Interviewer: The target is the flagellar protein FliT from Rhodothermus: MSEHDTLALLREILDLGEAVEQALINHEFEKLQELVSRRGTLVEQLRDHEPPNGFDPEWEVLRVALTAQHRRLQELLSQTEQRLTRSLVELEQYKQARQHYQEETAPKRSVLRAGLQG

The starting design is an 89-residue minibinder: METLSERVKKVVEAAEEEARRIEEELRRKYPSGEERRKFRKEFGEKKRELAKRVLDAVMALIKESKPSPEEEELARLILSLFFLFLLLQ

In silico complex, binder last:
Amino acid sequence: MSEHDTLALLREILDLGEAVEQALINHEFEKLQELVSRRGTLVEQLRDHEPPNGFDPEWEVLRVALTAQHRRLQELLSQTEQRLTRSLVELEQYKQARQHYQEETAPKRSVLRAGLQG
Amino acid sequence: METLSERVKKVVEAAEEEARRIEEELRRKYPSGEERRKFRKEFGEKKRELAKRVLDAVMALIKESKPSPEEEELARLILSLFFLFLLLQ
């Protein structure tokens, strides 16, 4: 695989990473599952080939952007895990609140208030 | 009780730290510029070894954990982030 093909894969990985960020923010599990799979496949393609040699200037731009995205994804993952753990404590509303988040992108406070009041 | 993702993050964070230590050691062994090819070759070999160890460890955690689909996808994302981190180093 040429260095130009590697850069194209990295651009695509960056784009998919943005979609993963949005899916995590919006609690869209079905989208997340698809996006993570697609992104992981591209990363595996890079792992099976030699990494870019010479570190071209565009490589540096992508490296910085991907590094920043990496940090944001780690933070979003931590936040997502904490929310899922808290929801498990509230068993009666766990499935409904979770399904609602996936449909509506964000928690609907009115649904949670109506069903929980506590 | 630790979630699968927290366990995987610990493995990955330890490996990221190890990768940084390896890089620092190799920069001392091969000071800049003139020895870049030797640095890249040896660092590449060390990164591949580290990646294999992390992959094996994470897949074992996934197998042991019998995770929900959501838990597994988060763990795979963390692993994918780590592999990309190594490439970017």

Where do they meet?

Designer: Binder helix 3 lies against the target's helices, covering hydrophobic residues such as V20, F29, V36, W59 and L66, with the target's charged R39 and R47 alongside. The start of the binder chain meets target E81. All structures and outcomes here are computed, not measured.

Interviewer: The starting design is the current lead. What do S5->H in helix 1 and F82->Q in helix 3 do?

Designer: The variant ranks worse. Binder S5 originally rests against target E81, while F82 has no lasting target contact. The mutant cannot be placed reliably, so the cause is unclear.

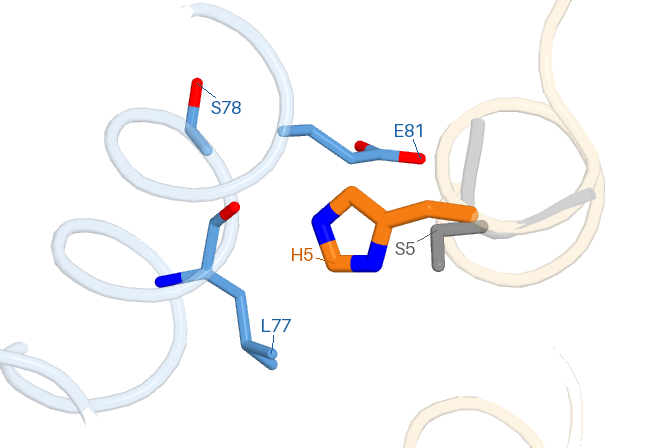
S5->H is overlaid on the earlier pose near target L77, S78 and E81, with the old side chain gray, the new orange and target residues blue. Throughout, dashed lines are the polar contacts of just the one model drawn; the text goes by what most predictions agree on, which may be fewer bonds.

Interviewer: What about S80->F and L84->F, both in helix 3?

Designer: This also ranks worse. In the current lead, S80 hydrogen-bonds to target R39, and L84 grazes target I13, R39, V43 and L66. No dependable pose emerges, but two added rings may crowd this stretch.

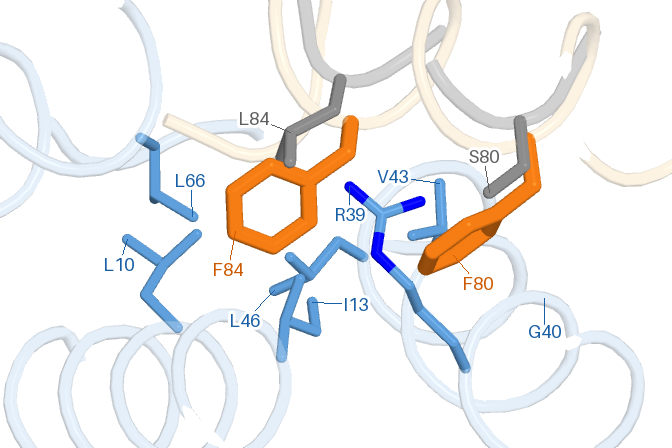
S80->F and L84->F are overlaid on the earlier pose near target I13, R39, V43 and L66.

Interviewer: And E6->R in helix 1 with R76->E in helix 3?

Designer: The ranking hardly moves. Binder R6 replaces a like-charge approach to target E81 with a salt bridge, and position 76 still skims target V36. The better charge match brings no net gain in this pairing.

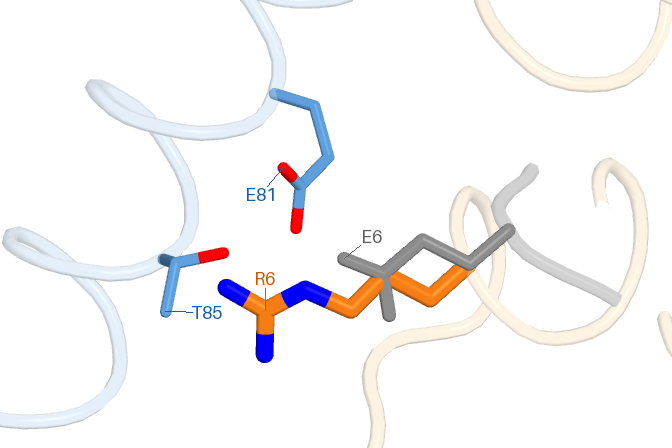
E6->R appears beside target E81 and T85.

Interviewer: How do R36->A in helix 2 and L77->E in helix 3 fare?

Designer: They rank about level with the current lead. Binder position 36 loses a faint contact with target F55. Binder L77 sits against target V20, V36 and L77, whereas E77 forms a salt bridge with target R83 in a different pose. The tie therefore doesn't show that the hydrophobic patch accepts a charge.

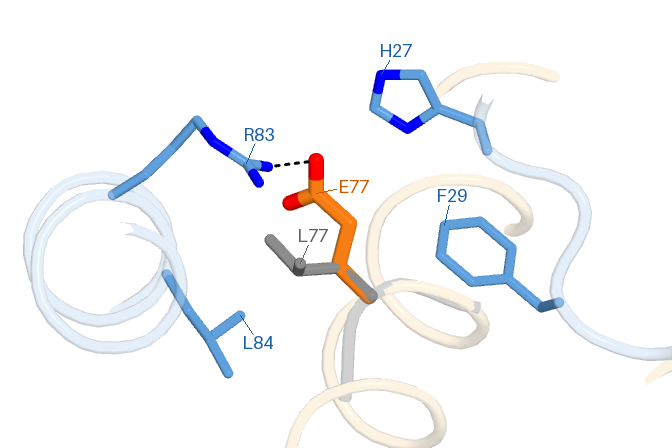
L77->E is shown near target F29, R83 and L84, with the old binder overlaid on the new pose.

Interviewer: What follows from R40->L in helix 2 and F82->N?

Designer: The modelled interface deteriorates. Binder position 40 stops brushing target P51 and N53, and N82 only just reaches target H70. Binder L87 loses target L46 and P51, which may outweigh binder F83 gaining target V43.

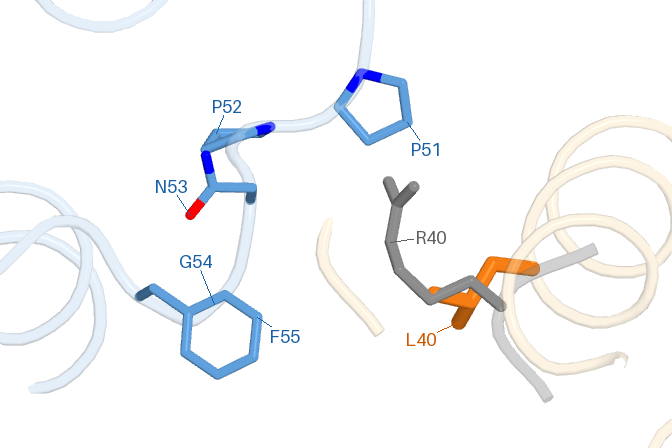
R40->L is drawn with target P51, N53 and F55.

Interviewer: Suppose helix 3 takes I78->A and F83->Y.

Designer: That ranks worse. Beforehand, binder I78 lies against target L77, and binder F83 against target R47; afterwards the pose is uncertain. Lost hydrophobic surface or the added hydroxyl could be responsible.

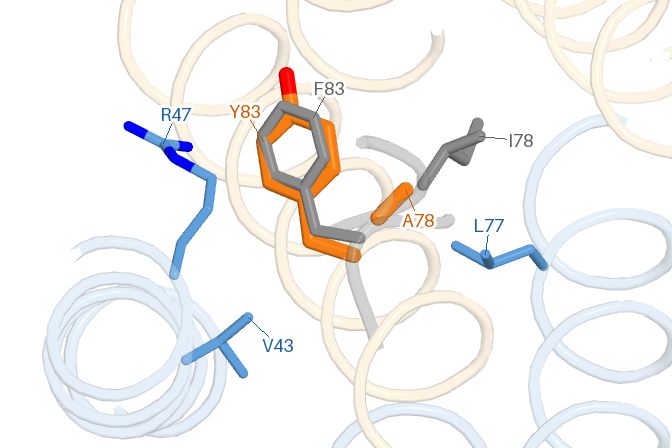
I78->A and F83->Y are overlaid on the earlier pose near target V43, R47 and L77.

Interviewer: What if R36->A is paired with S80->F?

Designer: The result ranks far worse, with no trustworthy pose. Phenylalanine cannot reproduce the serine's hydrogen bond to target R39. Both rounds containing S80->F suffer, suggesting a small polar residue suits this spot, though neither isolates it.

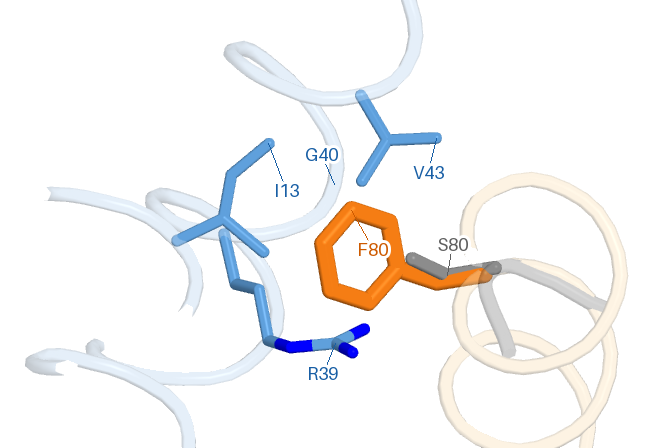
S80->F is overlaid on the earlier pose near target I13, R39, G40 and V43.

Interviewer: And E70->L with R76->F, early in helix 3?

Designer: There is essentially no change in rank. The pose shifts, and binder L70 keeps target F29 while adding target L84. Binder F76 gives up arginine's light touch on target V36.

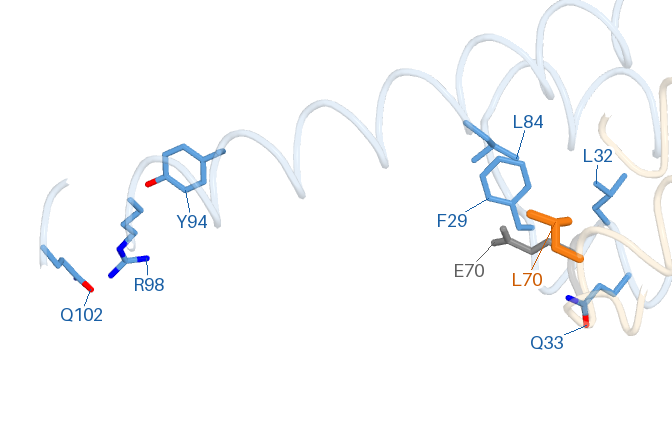
E70->L appears with target F29, L32, Q33 and L84.

Interviewer: What about E16->D in helix 1 with E70->D?

Designer: The pair ranks worse. In the current lead, E16 grazes target H70 and Q74, and E70 leans on target F29. Aspartate keeps the charge but is shorter, so reach may matter, although the mutant has no reliable pose to check.

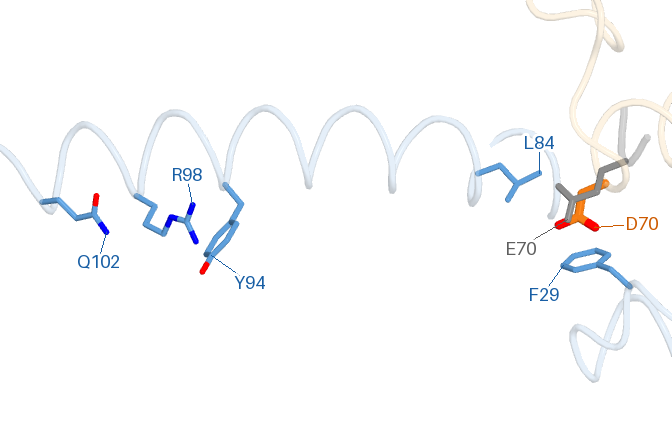
E70->D is drawn with target F29, L84 and Y94.

Interviewer: How does R36->A do alongside E73->K in helix 3?

Designer: It ranks worse. Binder K73 retains target Q33 and adds a hydrogen bond to the backbone of target F29, while A36 again loses only a marginal contact. These contacts don't explain the decline.

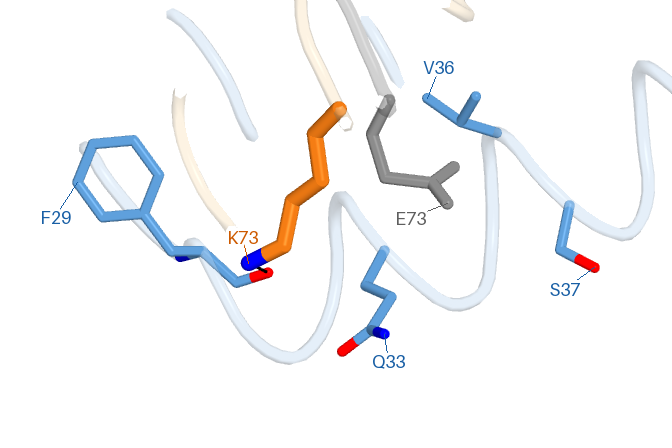
E73->K appears beside target F29, Q33 and V36.

Interviewer: And R36->Y with L88->I, at the end of helix 3?

Designer: The ranking holds about steady. Binder Y36 finds no stable partner, and I88 meets target W59 and L66 just as leucine does. That patch seems to accept either aliphatic shape. The starting design remains the current lead.

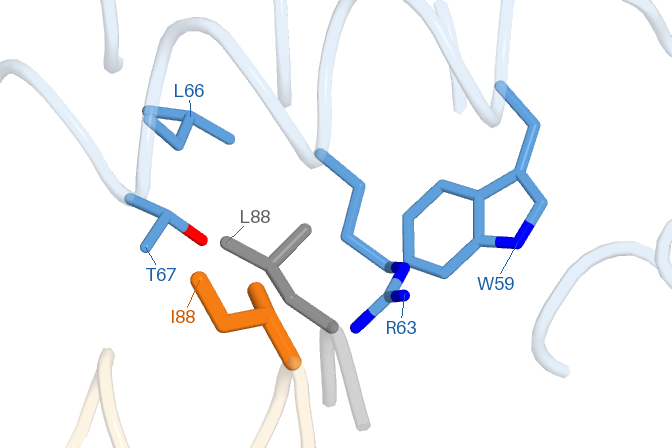
L88->I is shown with target W59, R63 and L66.

Interviewer: What happens with L55->H in helix 2 and F83->V?

Designer: The modelled interface improves greatly, and this becomes the current lead. Binder position 55 goes from grazing target R47 to resting on target E44, and position 83 moves from target R47 to V43. Binder R48 and A51 now settle against target R47, and binder L74 reaches target E81, although binder T3 loses its hydrogen bond there. Removing the bulky ring may let helix 2 engage, but the two mutations' contributions cannot be separated.

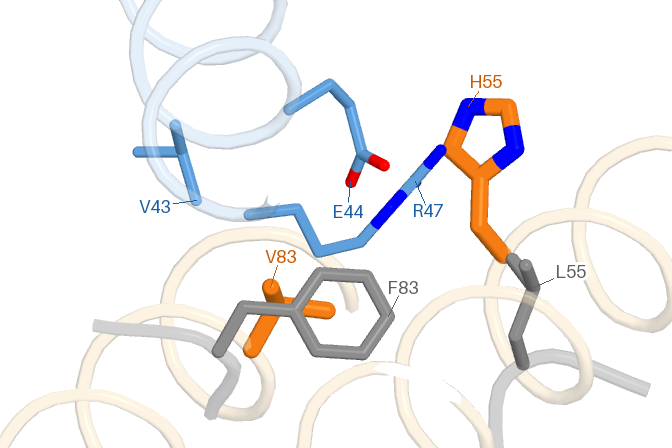
L55->H and F83->V appear with target V43, E44 and R47.

Interviewer: On that background, what do L74->E and S80->R in helix 3 do?

Designer: They rank worse, and the binder sits differently. Position 74 leaves target T80 and E81 for target L91, bridging to K95 but approaching the like-charged E92. Binder R80 lies against target F29 and L84, without serine's bond to R39. The new contacts apparently don't compensate.

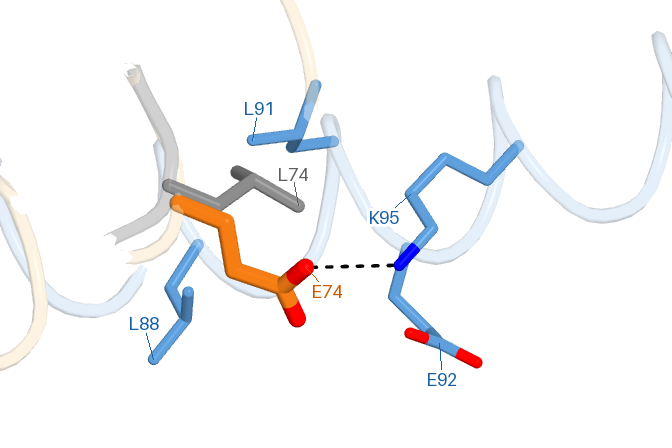
L74->E is shown near target L91, E92 and K95, with the old binder overlaid on the new pose.

Interviewer: What about L84->I and F85->M, further along helix 3?

Designer: This variant ranks better, so both mutations join the current lead. Binder I84 keeps target I13 and V43, while M85 keeps target H70 and adds T67. Binder P69 and E73 also gain target F29, and binder V83 gains target R47. Flexible methionine and branched isoleucine may together seat the helix more snugly.

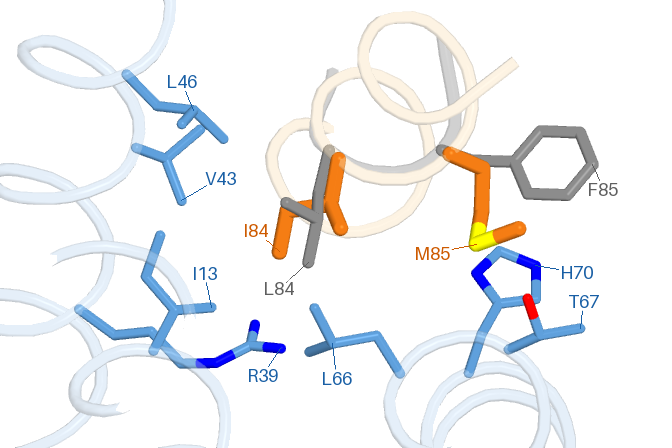
L84->I and F85->M are drawn with target I13, V43, T67 and H70.

Interviewer: And I84->E with L88->F?

Designer: The modelled interface deteriorates sharply. Binder E84 forms a salt bridge with target R39 and keeps V43, but loses I13. Binder F88 adds target R63 to L10, W59 and L66. Elsewhere, binder A51, L77 and M85 lose target R47, V36 and T67, respectively. Burying a charge or wedging in a ring may disturb the wider fit.

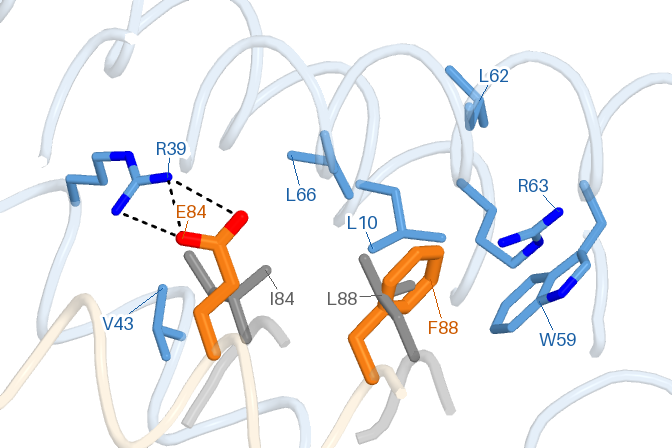
I84->E and L88->F appear with target L10, R39, V43, W59, R63 and L66.

Interviewer: How about K9->H in helix 1 with R76->F?

Designer: It ranks worse than the current lead. Binder position 9 loses its salt bridge to target E81, and position 76 moves from target V36 to F29 and E30 in another pose. Histidine, shorter and mostly neutral, is probably a poor substitute for that lysine.

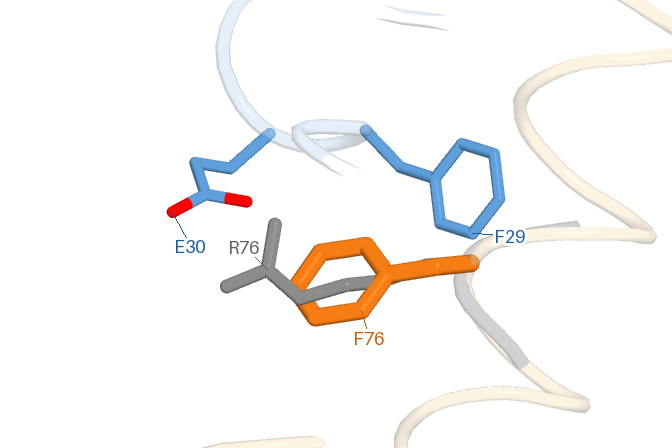
R76->F is shown near target F29 and E30, with the old binder overlaid on the new pose.

Interviewer: What comes of H55->K and L74->R?

Designer: The design ranks far worse. In the current lead, H55 meets target E44, and L74 nestles against target L77, T80 and E81. Positive charges might look complementary to those glutamates, yet no convincing pose results. Close packing may matter more here.

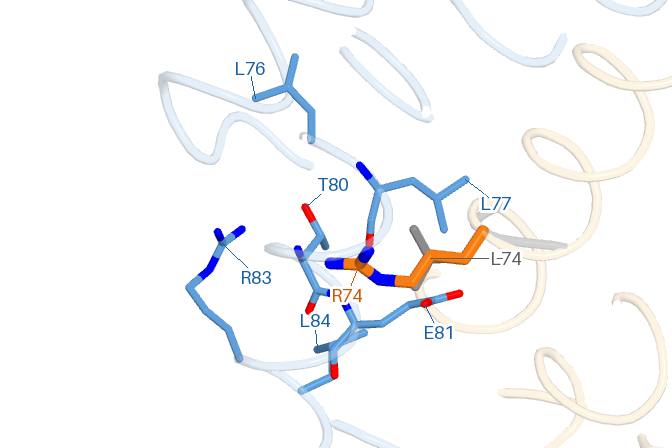
L74->R is overlaid on the earlier pose near target L77, T80 and E81.

Interviewer: And S68->D, in the loop before helix 3, with I78->L?

Designer: That ranks worse too. Binder S68 has no regular partner and I78 only skims target L77 and E81. In a changed pose, D68 pairs with target K95 and L78 lies on target E81, L84 and T85. Those local gains presumably cost a better overall arrangement.

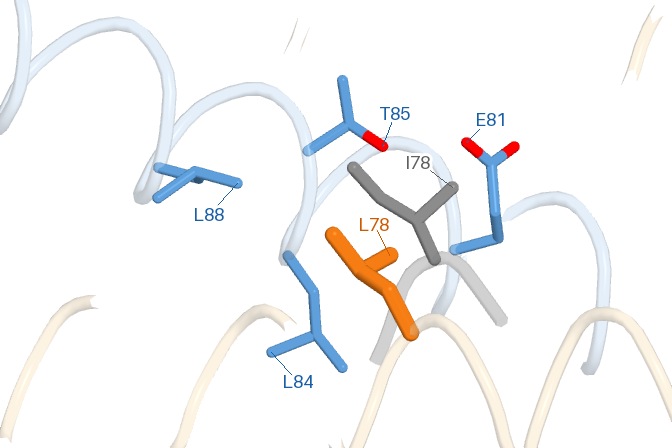
I78->L is shown near target E81, L84 and T85, with the old binder overlaid on the new pose.

Interviewer: Which design ranks best overall?

Designer: The one carrying L55->H, F83->V, L84->I and F85->M, which ranks far better than the start and has a confidently predicted interface: METLSERVKKVVEAAEEEARRIEEELRRKYPSGEERRKFRKEFGEKKRELAKRVHDAVMALIKESKPSPEEEELARLILSLFVIMLLLQ

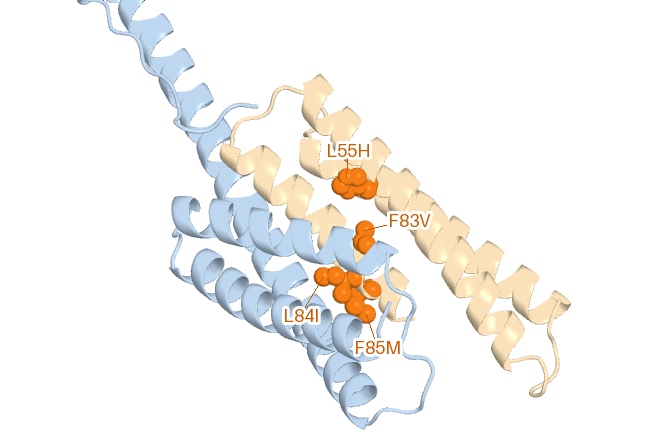
The final complex shows the target in pale blue, the binder in pale orange and the mutated side chains as orange spheres.

Interviewer: So what does this target want from a binder?

Designer: The predictions favor a largely aliphatic face on helix 3. Binder L74, L77 and L81 cover the region around target V20, V36, L73 and L77. Binder V83 and I84 meet target V43, M85 reaches target T67 and H70, L87 lies on target L46 and R47, and L88 fits against target L10, W59 and L66.

Around that face, they favor a small hydrogen-bonding residue at binder position 80 for target R39, and lysine at 9 for target E81. Binder P69, E70 and E73 cover target F29, while binder R48, A51 and H55 bring helix 2 against target E44 and R47.

They disfavor bulk at binder position 80, aromatic rings at 83 or 84, and charge at 74 or 84, even where a salt bridge forms. Because the mutations come in pairs, each of these preferences remains an inference.